# Fitting a nanobody to a bacterial NIPSNAP family protein

How can a nanobody grip a surface that mixes oily side chains, charged groups and exposed backbone? This site on a bacterial NIPSNAP family protein presents all three, across helices, a loop and a strand. The structures and outcomes described here are computed predictions, plausible but untested by experiment.

Target sequence: MTMLCIIRYEIDPFQRDAFKHYAEQWGRIIPRCGGHLVGYFLPWQGTNYVGWGLIALESLSAYETYQERLRQDPDAQKNFAFAHEKRFISKEERNFVEVVDGTFDIPAMKP

Starting nanobody: QVQLQESGGGLVQAGGSLRLSCAAAGRTSGLNSMGWFRQAPGKEREFVGTMFEGSGLTYYADSVKGRFIISRDNAKNTVYLQMNSLKPEDTAVYYCAASRRFYLKEEDVAYWGQGTQVTVSS

Structure prediction before any mutation:
Amino acid sequence: MTMLCIIRYEIDPFQRDAFKHYAEQWGRIIPRCGGHLVGYFLPWQGTNYVGWGLIALESLSAYETYQERLRQDPDAQKNFAFAHEKRFISKEERNFVEVVDGTFDIPAMKP
Amino acid sequence: QVQLQESGGGLVQAGGSLRLSCAAAGRTSGLNSMGWFRQAPGKEREFVGTMFEGSGLTYYADSVKGRFIISRDNAKNTVYLQMNSLKPEDTAVYYCAASRRFYLKEEDVAYWGQGTQVTVSS
Repeated sequence: MTMLCIIRYEIDPFQRDAFKHYAEQWGRIIPRCGGHLVGYFLPWQGTNYVGWGLIALESLSAYETYQERLRQDPDAQKNFAFAHEKRFISKEERNFVEVVDGTFDIPAMKP
Repeated sequence: QVQLQESGGGLVQAGGSLRLSCAAAGRTSGLNSMGWFRQAPGKEREFVGTMFEGSGLTYYADSVKGRFIISRDNAKNTVYLQMNSLKPEDTAVYYCAASRRFYLKEEDVAYWGQGTQVTVSS
């Protein structure tokens, strides 16, 4: 069963660039730890402070293995410390949702 | 509702080690961070360290970094604080804390444990 971890971030709008940097680091770290990163998304229109991170999962056991690899990754530790030192995340909400078959098929959007 | 129960406090000689446990009971979904604060007599309660639920990553106060280690047993719903190379200045009541926020800040703590005394003799 394909699942999606949807992370809603409330961020300090004066530190948008710090959140962008944080997301760029996860862009490299998550895949090498076995996560299937769909993407990170910055606020565009609507709010100036809501961002998103979306990670696809094959199973809860895959999620647990992924978390263990993150704990051991030195760059994950640094990125986590960066967030604590800069304090640009005011809130993070994690939701796990079931993907409806046939509706999660985004072709590669490489220009 | 979440209830936090600390155990493992006691008296230990300087240079020694002690492991605190924090068992969480109730519905723990929605908690984003768990960790530890401490309060020495006549002092303000201070942050010790936190573990983020989403990743298992940890962050520590400078005064304990390298000496204290937070870990978790998912099967027992328990978070631990391994305290090594203890100093008399580590003497305090240690509190387990949980928050729905990314950072474990005192003002954002949703649930507190009752506290456990740690005394480090010189």

Each mutant is made from, and compared with, the reference, meaning the best design so far. Edited residues always belong to the binder.

## Thr50 to Gln

Problem: Thr50, in CDR2, grazes target His84. Could Gln boost predicted affinity?

Solution: No, it likely reduces binding. The mutant has no reliable docked position, perhaps because the longer side chain lacks room.

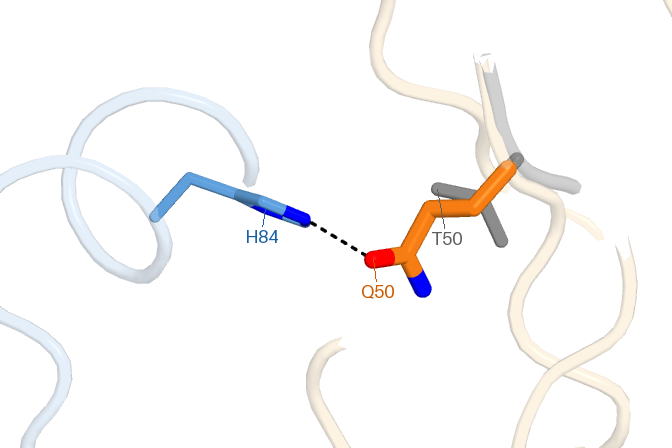
Thr50 to Gln is shown near His84, with the old side chain gray, the new one orange and target residues blue. Each close-up shows one of several predicted models, with close polar atoms joined by dashes; the text follows the consensus of the predictions, so the two can differ.

## Gly54 to Tyr

Problem: The backbone of Gly54, in CDR2, hydrogen-bonds to target Tyr63 and Gln67. True or false: Tyr here changes predicted binding very little.

Solution: False; predicted binding improves greatly, and this mutant becomes the reference. Tyr54 keeps the Gln67 bond and lies against target Arg94 and Phe96, probably covering surface that glycine cannot reach.

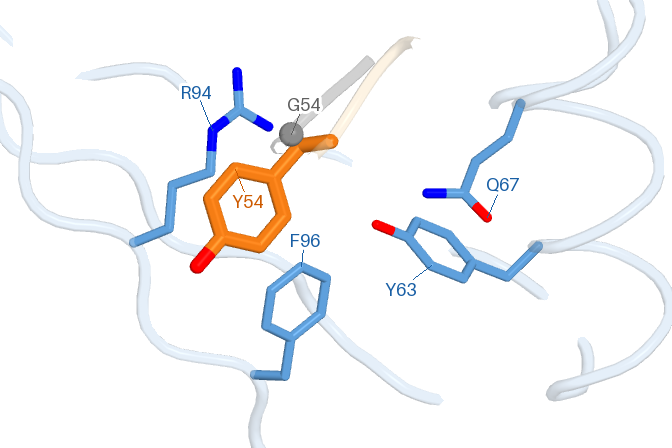
Gly54 to Tyr appears with target Tyr63, Gln67, Arg94 and Phe96.

## Thr58 to Ile

Problem: Thr58, in CDR2, brushes target Phe80. Say whether Ile raises predicted binding.

Solution: It doesn't; predicted binding falls. Ile makes the same faint contact, so the contacts leave the loss unexplained.

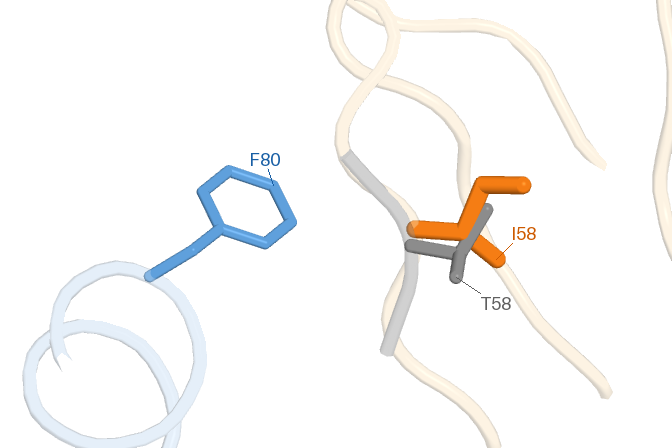
Thr58 to Ile appears beside target Phe80.

## Ser55 to Phe

Problem: Ser55, in CDR2, lightly touches target Gln67, Leu70 and Arg71. Is a Phe mutant expected to bind better?

Solution: No, it likely binds far worse. Phe meets target Leu70 and Arg94, and its backbone hydrogen-bonds to Arg71. Despite these contacts, its bulk may strain the loop.

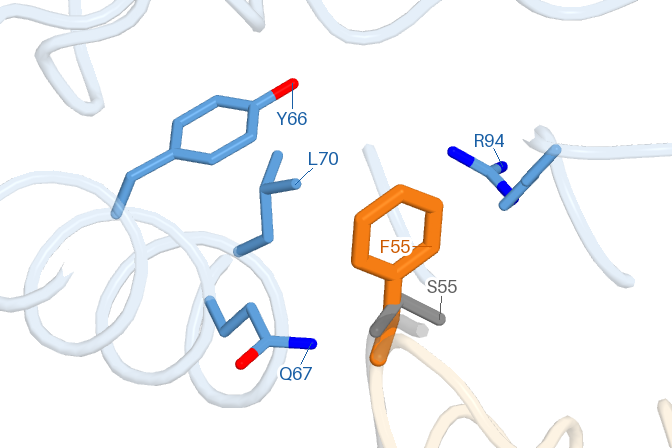
Ser55 to Phe appears with target Tyr66, Gln67, Leu70 and Arg94.

## Gly56 to His

Problem: Gly56, in CDR2, just reaches target Arg71. Can you tell whether His damages the interface?

Solution: No damage is apparent; binding likely holds. His rests against target Gln67 and Arg71 without evident benefit, so the reference keeps Gly.

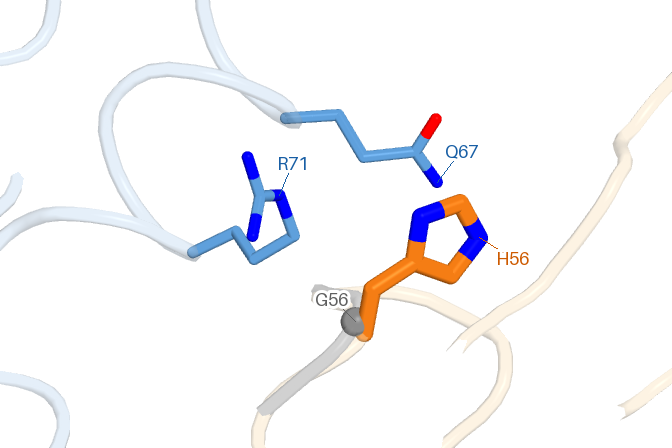
Gly56 to His appears beside target Gln67 and Arg71.

## Tyr59 to Leu and Tyr103 to Val

Problem: Tyr59, in CDR2, contacts target Phe80, Ala81 and His84. Tyr103, in CDR3, contacts target Ala83, His84, Arg87 and Ile89 and hydrogen-bonds to the backbone of Ala83, Phe88 and Ile89. Rate Leu59 with Val103 as positive, negative or null for predicted affinity.

Solution: Positive, most likely, and both edits enter the reference. Leu59 keeps its predecessor's partners, while Val103 keeps only target His84 and Arg87.

Elsewhere, binder Phe102 gains a backbone-to-backbone hydrogen bond with target Ser90, and binder Ser55 gains a backbone bond to target Arg71. Binder Tyr54 trades target Phe96 for Glu93, while binder Phe52 and Leu57 lose target Arg94 and Arg71, respectively. Smaller side chains may let the loops resettle, but neither edit can be credited alone.

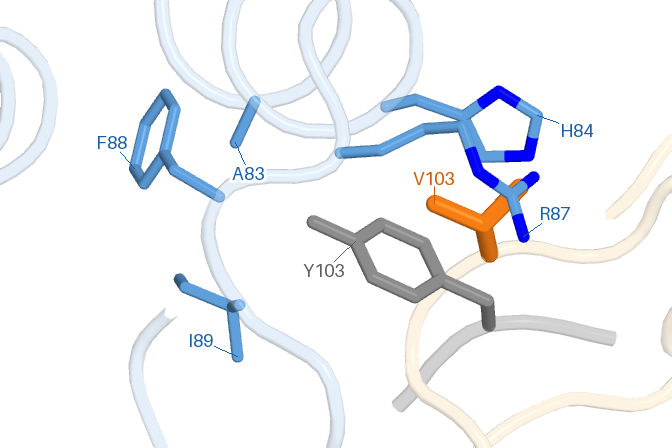
Tyr103 to Val appears with target Ala83, His84, Arg87, Phe88 and Ile89.

## Tyr54 to Arg and Phe102 to His

Problem: Tyr54 lies against target Glu93 and Arg94. Phe102, in CDR3, contacts target Phe80, Ala83 and Ile89 and pairs backbones with Ser90. Could Arg54 with His102 boost predicted affinity?

Solution: No, binding likely drops sharply, and no dependable complex emerges. Arg may repel target Arg94, and His may be too polar for the oily patch, but their effects cannot be separated.

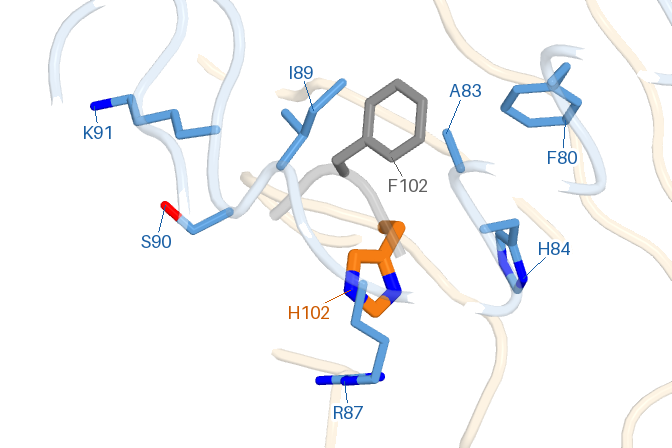
Phe102 to His is laid onto the earlier design's pose, near target Phe80, Ala83, Ile89 and Ser90.

## Thr50 to Ala

Problem: Thr50 now rests on target Phe80. True or false: Ala changes predicted binding very little.

Solution: False; predicted binding deteriorates greatly, and the docking becomes uncertain. Since the longer Gln also loses, threonine's compact, branched shape may matter.

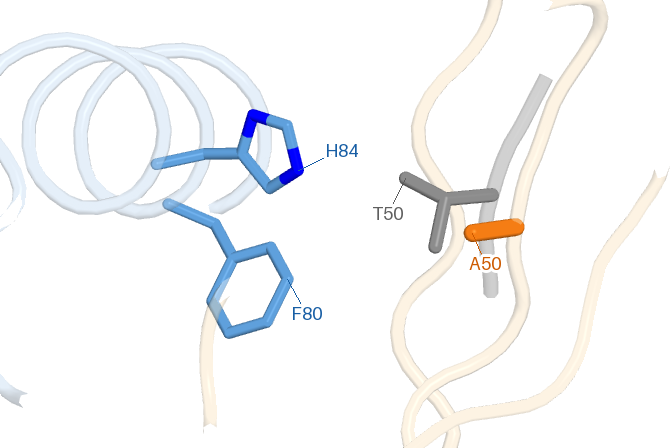
Thr50 to Ala appears beside target Phe80 and His84.

## Val103 to Ser

Problem: Val103 sits against target His84 and Arg87. Say whether Ser raises predicted binding.

Solution: It doesn't; predicted binding falls steeply, with no trustworthy placement. Small, polar serine probably cannot replace valine's nonpolar packing.

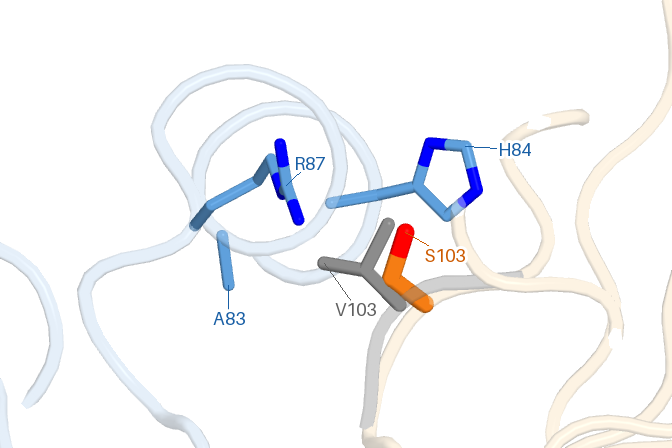
Val103 to Ser appears with target Ala83, His84 and Arg87.

## Tyr54 to Gly

Problem: Tyr54 leans on target Glu93 and Arg94. Does returning to Gly improve predicted binding?

Solution: No, the mutant likely binds worse. Gly only skims target Tyr63, Gln67, Glu92 and Arg94. Binder Leu57 gains target Trp26, apparently too little to replace the ring.

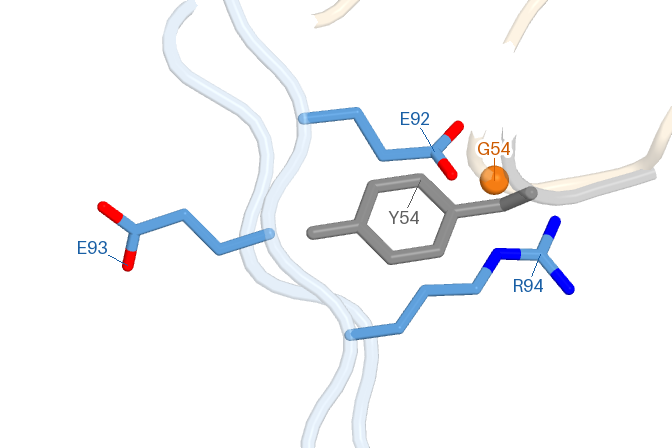
Tyr54 to Gly appears with target Glu92, Glu93 and Arg94.

## Arg101 to Thr

Problem: Arg101, in CDR3, sits near another positive charge, target Arg87. Does Thr damage the interface?

Solution: Yes, binding likely suffers badly. Thr grazes target Ser90. Binder Ser55 gains a backbone bond to target Gln67, binder Leu57 reaches target Arg71, and binder Lys105 bonds to the backbone of target Glu85. These contacts do not explain the loss.

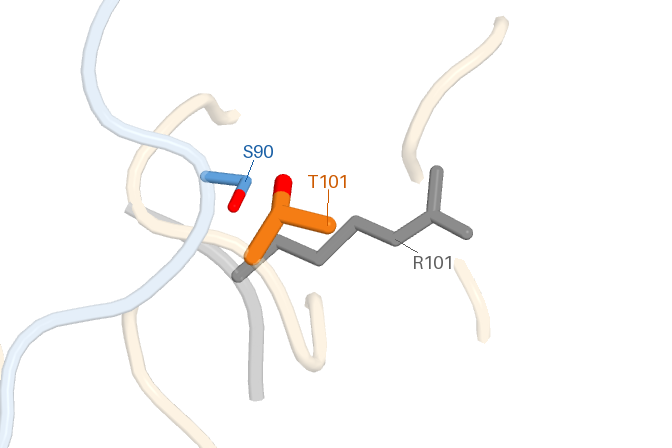
Arg101 to Thr appears beside target Ser90.

## Phe52 to Asn

Problem: Phe52, in CDR2, presses against target Phe80 and Glu92. Rate Asn as positive, negative or null for predicted affinity.

Solution: Positive, most likely, and this mutant becomes the reference. Asn keeps the Phe80 contact and hydrogen-bonds to Glu92, whose carboxylate probably prefers an amide to an oily ring. Binder Leu57 also gains target Trp26, while binder Ser55 loses its bond to target Arg71.

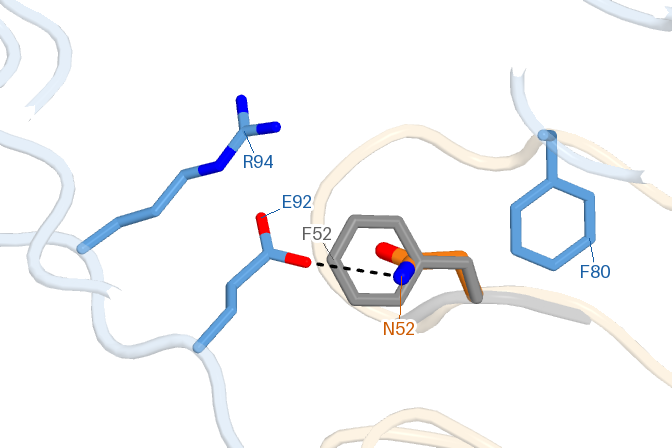
Phe52 to Asn appears with target Phe80, Glu92 and Arg94.

## Glu107 to Asp

Problem: Glu107, in CDR3, makes glancing contact with target Arg87. Could Asp boost predicted affinity?

Solution: No, binding likely stays level, and Glu remains. The shorter Asp has no lasting target contact, suggesting a peripheral position.

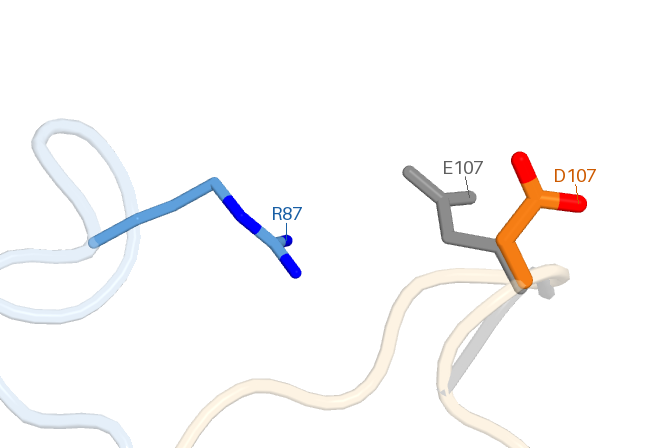
Glu107 to Asp appears beside target Arg87.

## Phe102 to Ile

Problem: Phe102 nestles among target Phe80, Ala83, Ile89 and Glu92 and pairs backbones with Ser90. True or false: Ile changes predicted binding very little.

Solution: False; predicted binding deteriorates severely, leaving no reliable complex. Ile is also hydrophobic, so the flat aromatic shape probably matters.

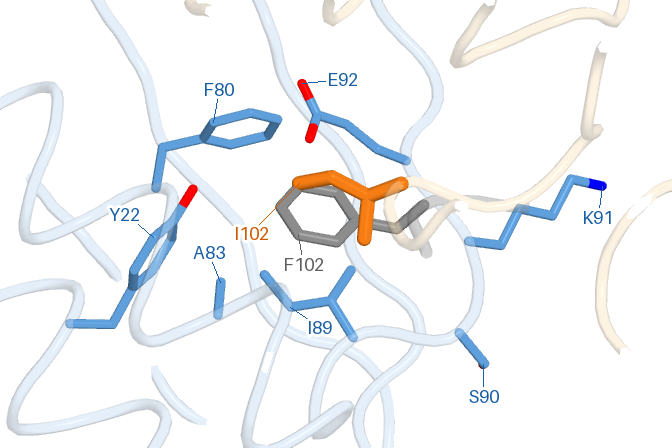
Phe102 to Ile appears with target Tyr22, Phe80, Ala83, Ile89 and Glu92.

## Leu104 to Gln

Problem: The backbone of Leu104, in CDR3, hydrogen-bonds to target His84. Say whether Gln raises predicted binding.

Solution: It doesn't; predicted binding is far lower. The bond survives, but binder Thr50 loses target Phe80. Leucine may help hold the binder's loops in place.

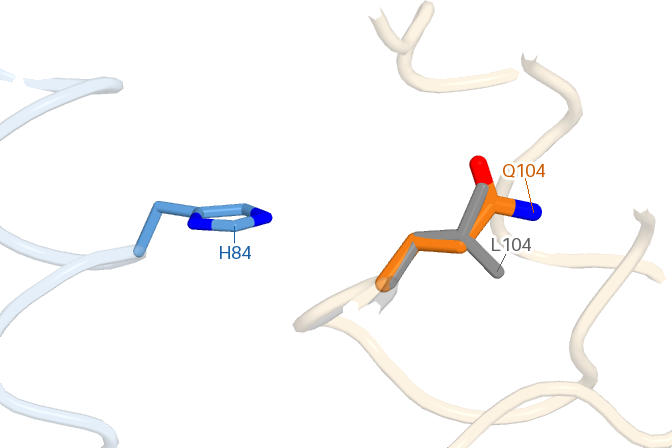
Leu104 to Gln appears beside target His84.

## Thr50 to Trp

Problem: Thr50 now fits against target Phe80 and His84. Is a Trp mutant expected to bind better?

Solution: No, it likely binds far worse. No convincing arrangement is found, plausibly because the large ring crowds a snug space.

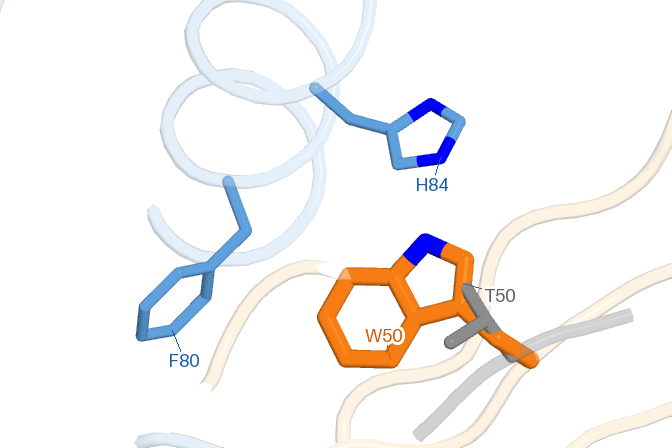
Thr50 to Trp appears beside target Phe80 and His84.

## The final design

The best design carries Phe52 to Asn, Gly54 to Tyr, Tyr59 to Leu and Tyr103 to Val. It is predicted to bind far better than the start, with a confidently modelled interface.

Final sequence: QVQLQESGGGLVQAGGSLRLSCAAAGRTSGLNSMGWFRQAPGKEREFVGTMNEYSGLTLYADSVKGRFIISRDNAKNTVYLQMNSLKPEDTAVYYCAASRRFVLKEEDVAYWGQGTQVTVSS

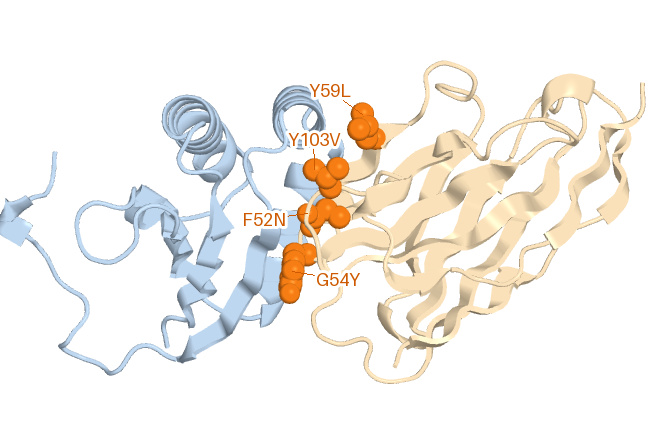
The final complex shows the target in pale blue, the binder in pale orange and the changed side chains as orange spheres.

## What this target wants

The predictions favor nonpolar cover around target Phe80 and His84. The binder supplies an aromatic Phe102, aliphatic Leu57, Leu59 and Val103, and a compact Thr50.

Along the target strand, they favor a ring at binder position 54, against target Glu93 and Arg94, and a hydrogen-bond donor at binder position 52, facing target Glu92. Binder Asn32 and Phe102 bond to the strand's backbone, while binder Asp108 forms a salt bridge with target Arg87 in the adjoining loop.

On the binder, the predictions disfavor resizing Thr50, placing Phe at 55 or Ile at 58, removing the ring at 54 or 102, and making 103 or 104 polar. They also favor Arg over Thr at 101, despite the like charge nearby.